The target is a DUF2442 domain-containing protein.

Target sequence: MIPEVVDAKYVRDYIVFIRFADGKAGTVDLKDVLQGPMFQPLRNKDIFCQFQIHPEFKTLFWDNGADIAPEFLYEQLRVPEAV

Starting nanobody (VHH) sequence: QVQLVESGGGLVQPGGSLRLSCAASGFSFRYYAMNWVRQPPGKGLEWVSGISGIIGGTTYADSVEGRFTIIRDNDKKMVYLQMTSLKTEDTAVYYCAKDNLGSPNDNLEYLSIGSEGQGTQVTVSS

Predicted complex (target, then binder):
Amino acid sequence: MIPEVVDAKYVRDYIVFIRFADGKAGTVDLKDVLQGPMFQPLRNKDIFCQFQIHPEFKTLFWDNGADIAPEFLYEQLRVPEAV
Amino acid sequence: QVQLVESGGGLVQPGGSLRLSCAASGFSFRYYAMNWVRQPPGKGLEWVSGISGIIGGTTYADSVEGRFTIIRDNDKKMVYLQMTSLKTEDTAVYYCAKDNLGSPNDNLEYLSIGSEGQGTQVTVSS
């Protein structure tokens, strides 16, 4: 089953809040993945924060053609614990 | 498990053309970028080209841009590298690699090179 991103919000730096269709939600820090020809332009935070959720594939993408596999986001998701 | 099988290499003269093929299995192919990397004789791995899974954007190393074209077929789970205007410096073993991200990345740390694949040899003789 491929995870589906249903909500995403910029937090700070290269950290994004993500909620998946199965109800799992948390943050992903994308700092270390912003390398190579497609990802390196996203190190400019003004560009990074303009991520979108693809309407068909339900994952993050940017206007320059970069996208992130939804399984990667799901595996990297950090879910806060209740206090 | 990820499996990538390369084929289509051969011996060609400078200025010639070849098309490499990569058959992929064991993962949700359409969601991942695919890359070609090569290993020239006596040298380390060198990233060549990549193609995004979802958007389909292509990127190329400066040394091959304008001569090589990366193509994917999501229905057949195939990646191709169309090579033209081949030079002797293109001589290498070529490997297909799954990107663990969704878009091409020239950092080899994020690439999966198939464990069953031995690559495909391209030899450009002068």

All structures and effects on binding described here are computed with a model, and none is measured.

## Candidate 1: G53S

The binder's Gly53 has no steady contact with the target. Applied to the starting design, G53S is predicted to favor binding, and this candidate becomes the incumbent, the best design so far.

Ser53 hydrogen-bonds to target Asp67, as do the backbones of binder Ile54 and Ser103, and binder Arg30 gains a salt bridge to target Glu56. The binder gives up the bond from Ser52 to target Asp67, the packing of Pro104 against target Met38, and the bond from Tyr110 to the target's Asp32 backbone. The small hydroxyl probably helps organize the loops around the Asp67 carboxylate.

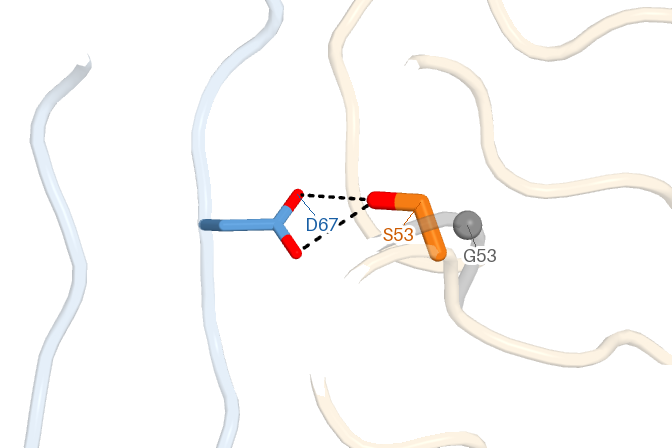
G53S beside target Asp67, with the old side chain in gray, the new one in orange and the target in blue. In every panel, a dashed line is a polar contact in that particular model; the description keeps to bonds found in a majority of the models.

## Candidate 2: I55K

The binder's Ile55 rests against target Gly65. Relative to the incumbent, I55K is predicted to disfavor complex formation, so it is dropped.

Lys55 lies along target Phe61 and Gly65 and hydrogen-bonds to the Asp63 backbone, while binder Ile54 also reaches Phe61. However, the backbone of binder Ser103 loses its bond to target Asp67. The local gains may be outweighed by a disturbance elsewhere in the interface.

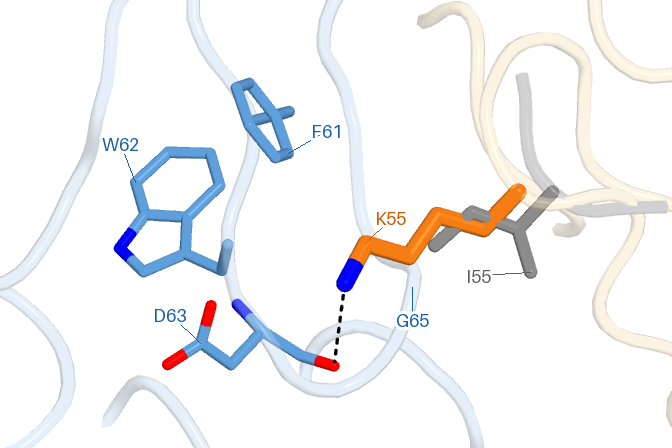
I55K with target Phe61, Trp62, Asp63 and Gly65.

## Candidate 3: D106T

The binder's Asp106 only grazes target Gly36. Carrying D106T, the modelled complex appears about as stable as the incumbent, which stays in place.

Thr106 brushes target Gly36 and Pro37, and binder Ser103 loses its side-chain bond to target Asp67. Neither residue at position 106 engages the target closely, which may be why removing the charge matters little.

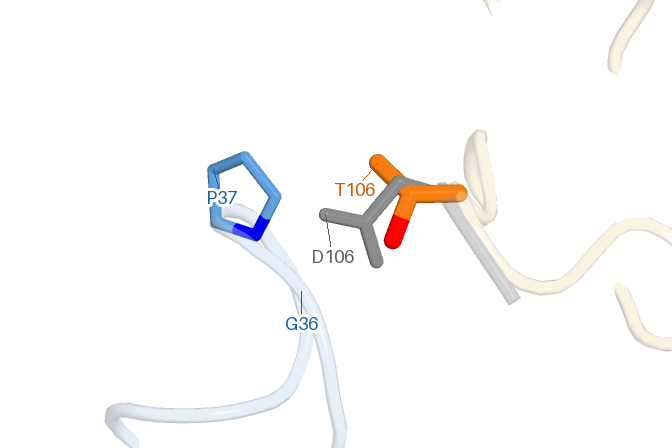
D106T near target Gly36 and Pro37.

## Candidate 4: Y31E and L101T

The binder's Tyr31 sits against target Ile2, Phe57 and Pro70. Its Leu101 nestles among target Val33, Phe39 and Phe72 and shares a main-chain hydrogen bond with Ala69. In the prediction, the variant with Y31E and L101T looks like a far worse binder than the incumbent and is discarded.

Neither new residue can be placed reliably. Putting a charge and a short polar side chain against hydrophobic patches is plausibly costly, but the effects of the two mutations cannot be separated.

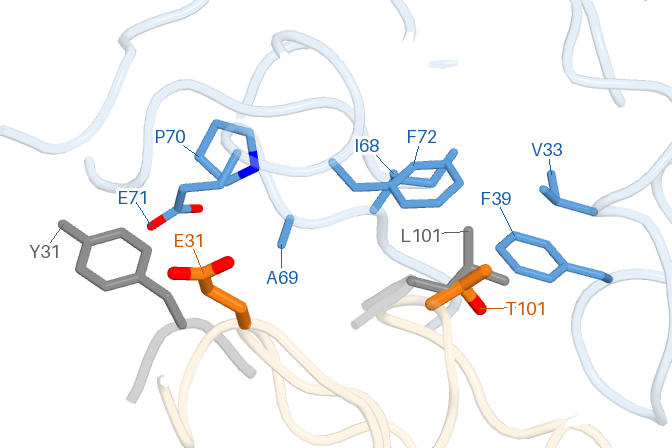
Y31E and L101T with target residues including Val33, Phe39, Pro70 and Phe72.

## Candidate 5: S53K and T59W

The binder's Ser53 hydrogen-bonds to target Asp67, and its Thr59 leans on target Pro37. With the incumbent as reference, S53K plus T59W is computed to bind worse, and neither is kept.

Lys53 forms a salt bridge with target Asp67 and contacts Phe57, while Trp59 covers target Pro37 and Met38. The backbones of binder Ile54 and Ser103 lose their bonds to Asp67, and binder Ile55 leaves target Gly65. Added bulk at either position may loosen the close fit of the loops, a cost that the salt bridge apparently does not repay.

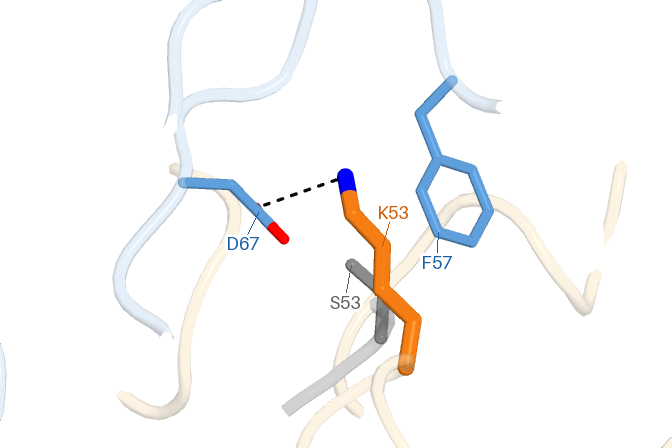
S53K with target Phe57 and Asp67.

## Candidate 6: N105Y

The binder's Asn105 makes only light contact with target Val33 and Gln35. Applied to the incumbent, N105Y is predicted to disfavor binding strongly, so asparagine stays.

The position of Tyr105 is uncertain, and contacts cannot explain the loss. One possibility is that asparagine supports a loop shape that tyrosine does not.

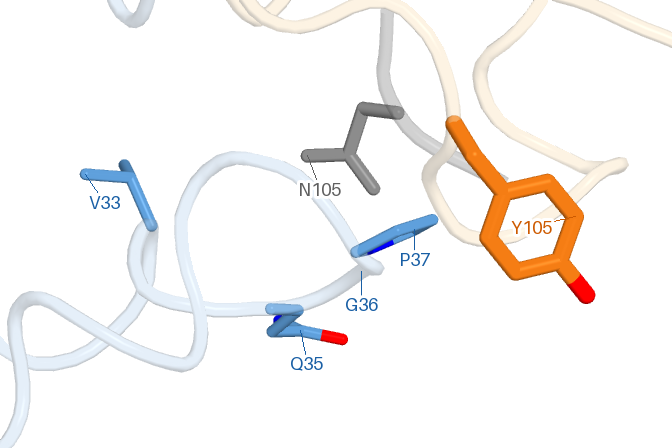
N105Y near target Val33, Gln35, Gly36 and Pro37.

## Candidate 7: L101F

The binder's Leu101 occupies the hydrophobic patch formed by target Val33, Phe39 and Phe72. Relative to the incumbent, L101F seems in the model to greatly disfavor complex formation, and it is rejected.

No dependable placement emerges for Phe101. The mutation preserves hydrophobicity, so the likely problem is shape: a larger, flat ring may not fit where branched leucine does.

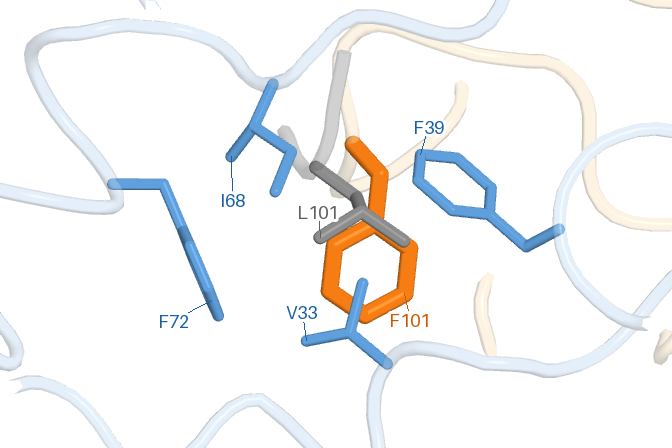
L101F with target Val33, Phe39, Ile68 and Phe72.

## Candidate 8: R30T

The binder's Arg30 forms a salt bridge with target Glu56 and lies against Phe57. Carrying R30T, the predicted complex appears less stable than the incumbent, so arginine is retained.

Thr30 merely skims target Phe57, and the salt bridge is gone. Threonine probably lacks both the reach to cover the ring and the charge to pair with its acidic neighbor.

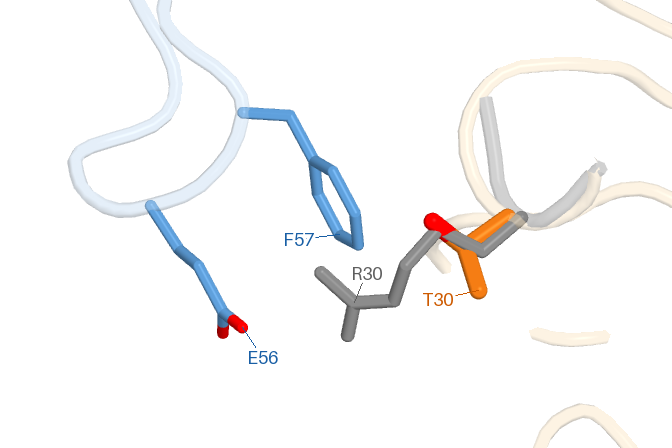
R30T with target Glu56 and Phe57.

## Candidate 9: S103E and N107H

The binder's Ser103 contacts target Met38 and Phe39 and hydrogen-bonds to Asp67 through both backbone and side chain. Its Asn107 bonds to target Gln35. The variant with S103E and N107H is predicted to be a much worse binder than the incumbent and is set aside.

The model cannot locate either new side chain with confidence. Glutamate could be repelled by target Asp67 or crowd the site, although the histidine may also contribute.

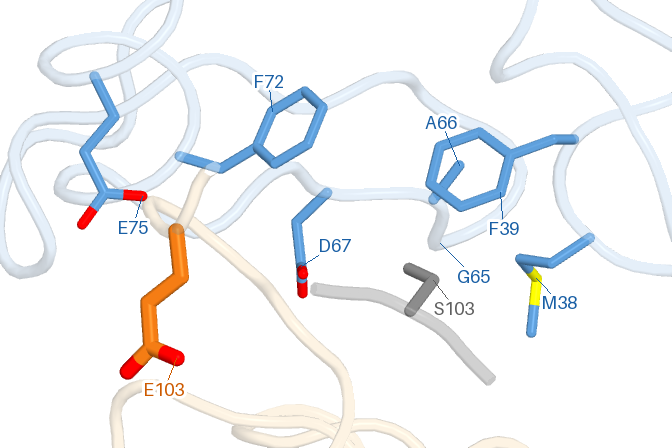
S103E, overlaid on the earlier design's pose, with target residues including Met38, Phe39 and Asp67.

## Candidate 10: S103Y and N105Y

The binder's Ser103 lies against target Met38, Phe39 and Asp67, while its Asn105 just reaches target Val33 and Gln35. Against the incumbent, the computed result for S103Y with N105Y is far worse, and both are dropped.

Neither tyrosine has a well-defined position. N105Y is already very damaging alone, so this candidate says little about tyrosine at position 103.

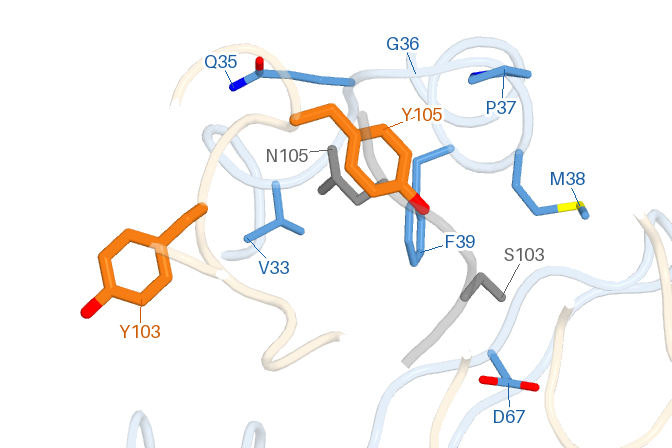
S103Y and N105Y, overlaid on the earlier design's pose, with target residues including Val33, Gln35, Met38, Phe39 and Asp67.

## Candidate 11: I55T

The binder's Ile55 touches target Gly65. Applied to the incumbent, I55T is expected to disfavor binding and is not carried forward.

Thr55 keeps that contact and adds a hydrogen bond to the Gly65 backbone, but the backbones of binder Ile54 and Ser103 lose their bonds to target Asp67. Binder Tyr110 also parts from target Val33. As with I55K, a new local bond may come at the expense of the fit around Asp67.

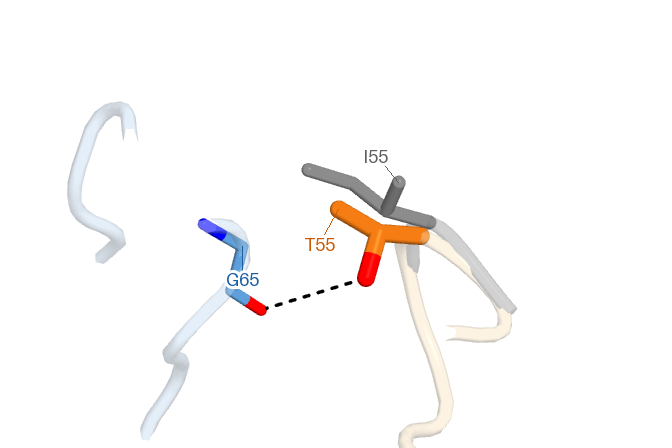
I55T beside target Gly65.

## Candidate 12: G102A

The binder's Gly102 passes lightly over target Asp67, Ile68 and Ala69. Relative to the incumbent, G102A is predicted to disfavor complex formation sharply, so glycine remains.

Ala102 cannot be positioned reliably. Its neighbors, Leu101 and Ser103, both bond to the target's main chain in the incumbent. Such a close approach may leave no room for a methyl group, or may need backbone angles that only glycine adopts easily.

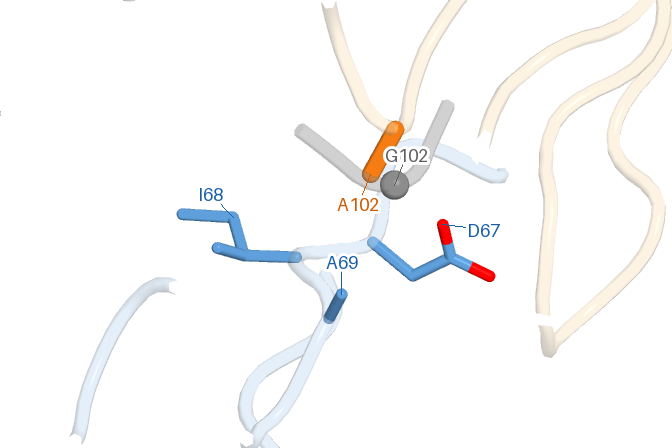
G102A with target Asp67, Ile68 and Ala69.

## Candidate 13: S52R

The binder's Ser52 has only a glancing contact with target Gly65. Carrying S52R, the modelled complex appears far less stable than the incumbent, and the mutation is rejected.

There is no trustworthy geometry for Arg52. A long, charged side chain may be hard to accommodate at the start of the loop that meets target Asp67.

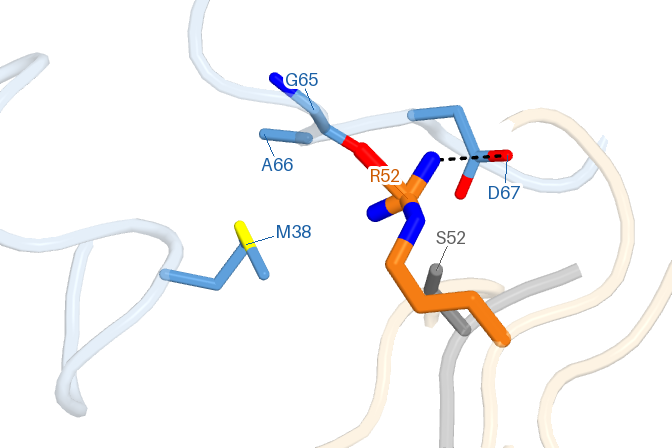
S52R with target Met38, Gly65, Ala66 and Asp67.

## Candidate 14: S52P

The same binder serine, at the edge of contact with target Gly65, now becomes proline. The S52P variant looks like a worse binder than the incumbent in the prediction, so Ser52 stays.

The placement of Pro52 is also uncertain. Proline is compact, which suggests that size is not the only constraint here. The loop may depend on serine's hydroxyl or its backbone freedom.

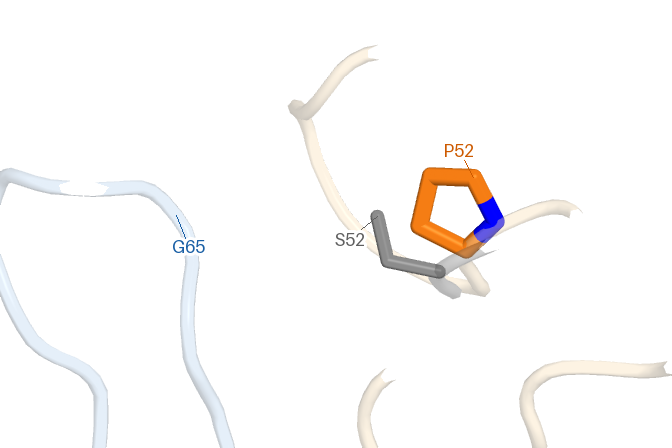
S52P near target Gly65.

## Candidate 15: S103G

The binder's Ser103 presses against target Met38 and Phe39 and makes a network of hydrogen bonds with Asp67. With the incumbent as reference, S103G is computed to bind far better. The new incumbent carries G53S and S103G.

Gly103 keeps only the backbone-to-backbone bond with target Asp67. Elsewhere in the binder, Ser52 bonds to the target's Gly65 backbone, the Ser53 backbone bonds to Asp67, and Arg30 settles against target Glu56, although Tyr110 leaves target Val33. Removing the side chain may relieve crowding or strain and let the other loops seat better. A residue with many contacts is therefore not necessarily the best one for its position.

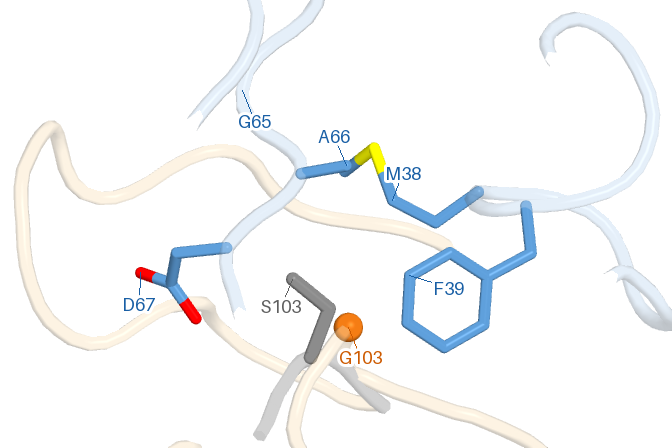
S103G with target Met38, Phe39, Gly65, Ala66 and Asp67.

## Candidate 16: I54Y and L101M

The binder's Ile54 fits against target His54, Phe57, Phe61 and Asp67, and its backbone bonds to Asp67. Binder Leu101 sits among target Val33, Phe39 and Phe72. Applied together to the incumbent, I54Y and L101M are predicted to disfavor binding heavily, and neither is adopted.

The contacts of the new residues are unresolved. Both mutations replace branched aliphatic side chains in closely packed sites, so either or both could spoil the fit.

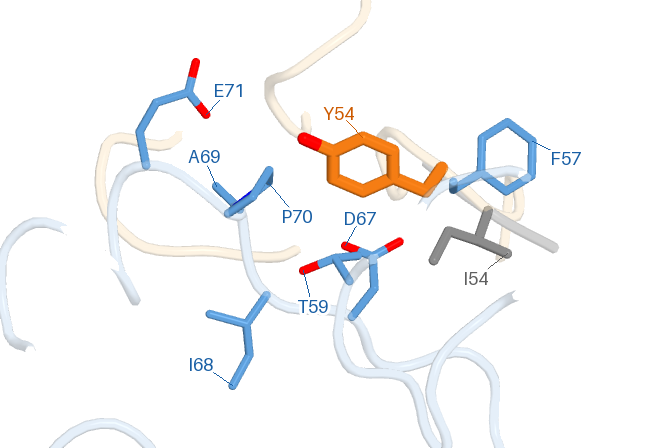
I54Y with target residues including Phe57, Thr59 and Asp67.

## Candidate 17: N105G

In the current incumbent, binder Asn105 rests on target Phe39. Relative to that design, N105G seems in the model to strongly disfavor complex formation and is discarded.

Gly105 makes no lasting target contact, and binder Arg30 loses its packing against target Glu56. Since tyrosine also fares badly here, asparagine may supply a particular combination of size and loop support.

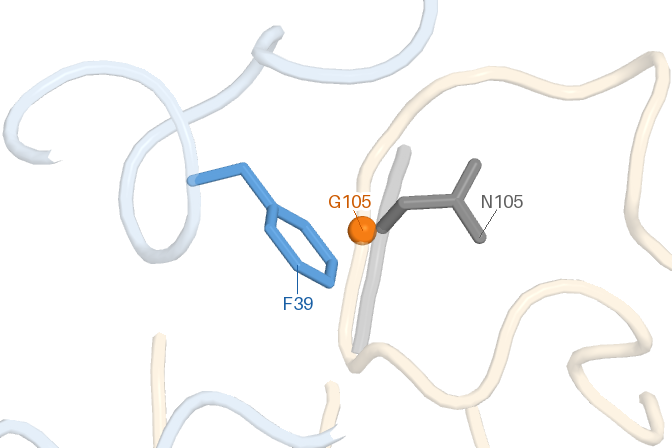
N105G beside target Phe39.

## Candidate 18: I55R

The binder's Ile55 still lies against target Gly65. Carrying I55R, the predicted complex appears about as stable as the incumbent, which is retained.

Arg55 only brushes target Phe61, Gly65 and Asp67, and it forms no salt bridge. The other contacts are preserved, suggesting that this position can tolerate a long, charged residue when the rest of the interface stays seated.

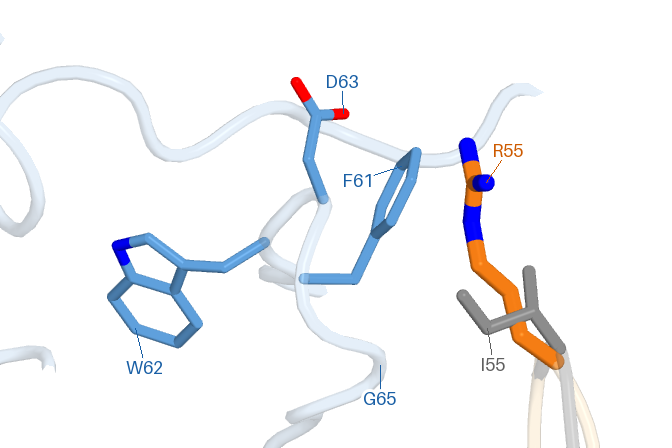
I55R with target Phe61, Trp62, Asp63 and Gly65.

## Candidate 19: I55K and G57T

The binder's Ile55 contacts target Gly65, while its Gly57 scarcely reaches target Met38 and Gly65. The variant with I55K and G57T is predicted to be a better binder than the incumbent and replaces it.

Lys55 again lies along target Phe61 and Gly65 and bonds to the Asp63 backbone. Thr57 fits against target Met38 and Gly65, while binder Ser53 loses its side-chain bond to target Asp67. Threonine may fill a gap, or S103G may have made lysine easier to accommodate than it is in candidate 2. Neither mutation is tested alone on this background, so neither can take the credit.

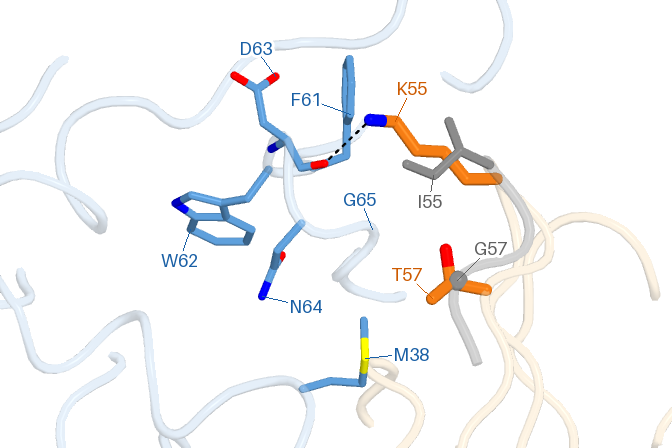
I55K and G57T with target residues including Met38, Phe61, Asp63 and Gly65.

## The final design

The best design overall carries G53S, I55K, G57T and S103G. It is predicted to bind far better than the starting nanobody, and its interface is modelled with confidence.

Final sequence: QVQLVESGGGLVQPGGSLRLSCAASGFSFRYYAMNWVRQPPGKGLEWVSGISSIKGTTTYADSVEGRFTIIRDNDKKMVYLQMTSLKTEDTAVYYCAKDNLGGPNDNLEYLSIGSEGQGTQVTVSS

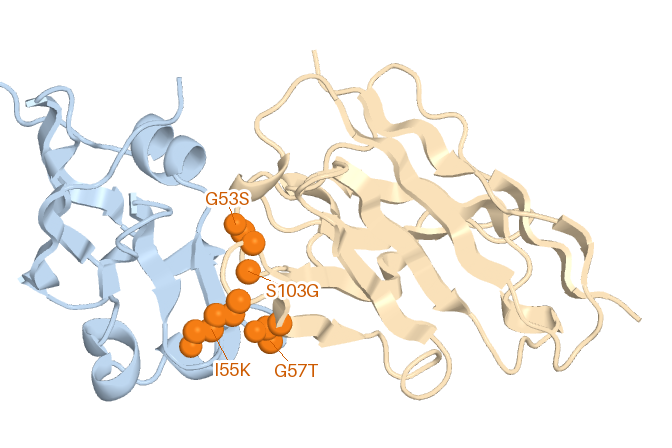
The whole final complex, with the target in pale blue, the binder in pale orange and the side chains that differ from the start as orange spheres.

## What this target wants from a binder

The predictions favor a close backbone approach to the target strand around Asp67. Binder Leu101 and Gly103 pair with the main chain of target Ala69 and Asp67, the backbones of binder Ser53 and Ile54 bond to Asp67, and binder Ser52 bonds to the target's Gly65 backbone. Small residues suit this arrangement: serine at 52 and 53, and glycine at 102 and 103.

Around that center, the favored designs keep well-fitted hydrophobic side chains. Binder Leu101 meets target Val33, Phe39 and Phe72. Binder Ile54 and Tyr31 both meet target Phe57, though neither is tested alone. The predictions also favor arginine at binder position 30, opposite target Glu56, and asparagine at 105, against target Phe39. Binder Lys55 and Thr57 are favored as a pair in the presence of Gly103.

The predictions argue against an aromatic ring at binder position 101, even a methyl group at 102, arginine or proline at 52, tyrosine or glycine at 105, and threonine at 30 or 55. A new hydrogen bond or salt bridge does not by itself improve predicted binding, so each mutation is best judged by how the whole binder then sits around target Asp67.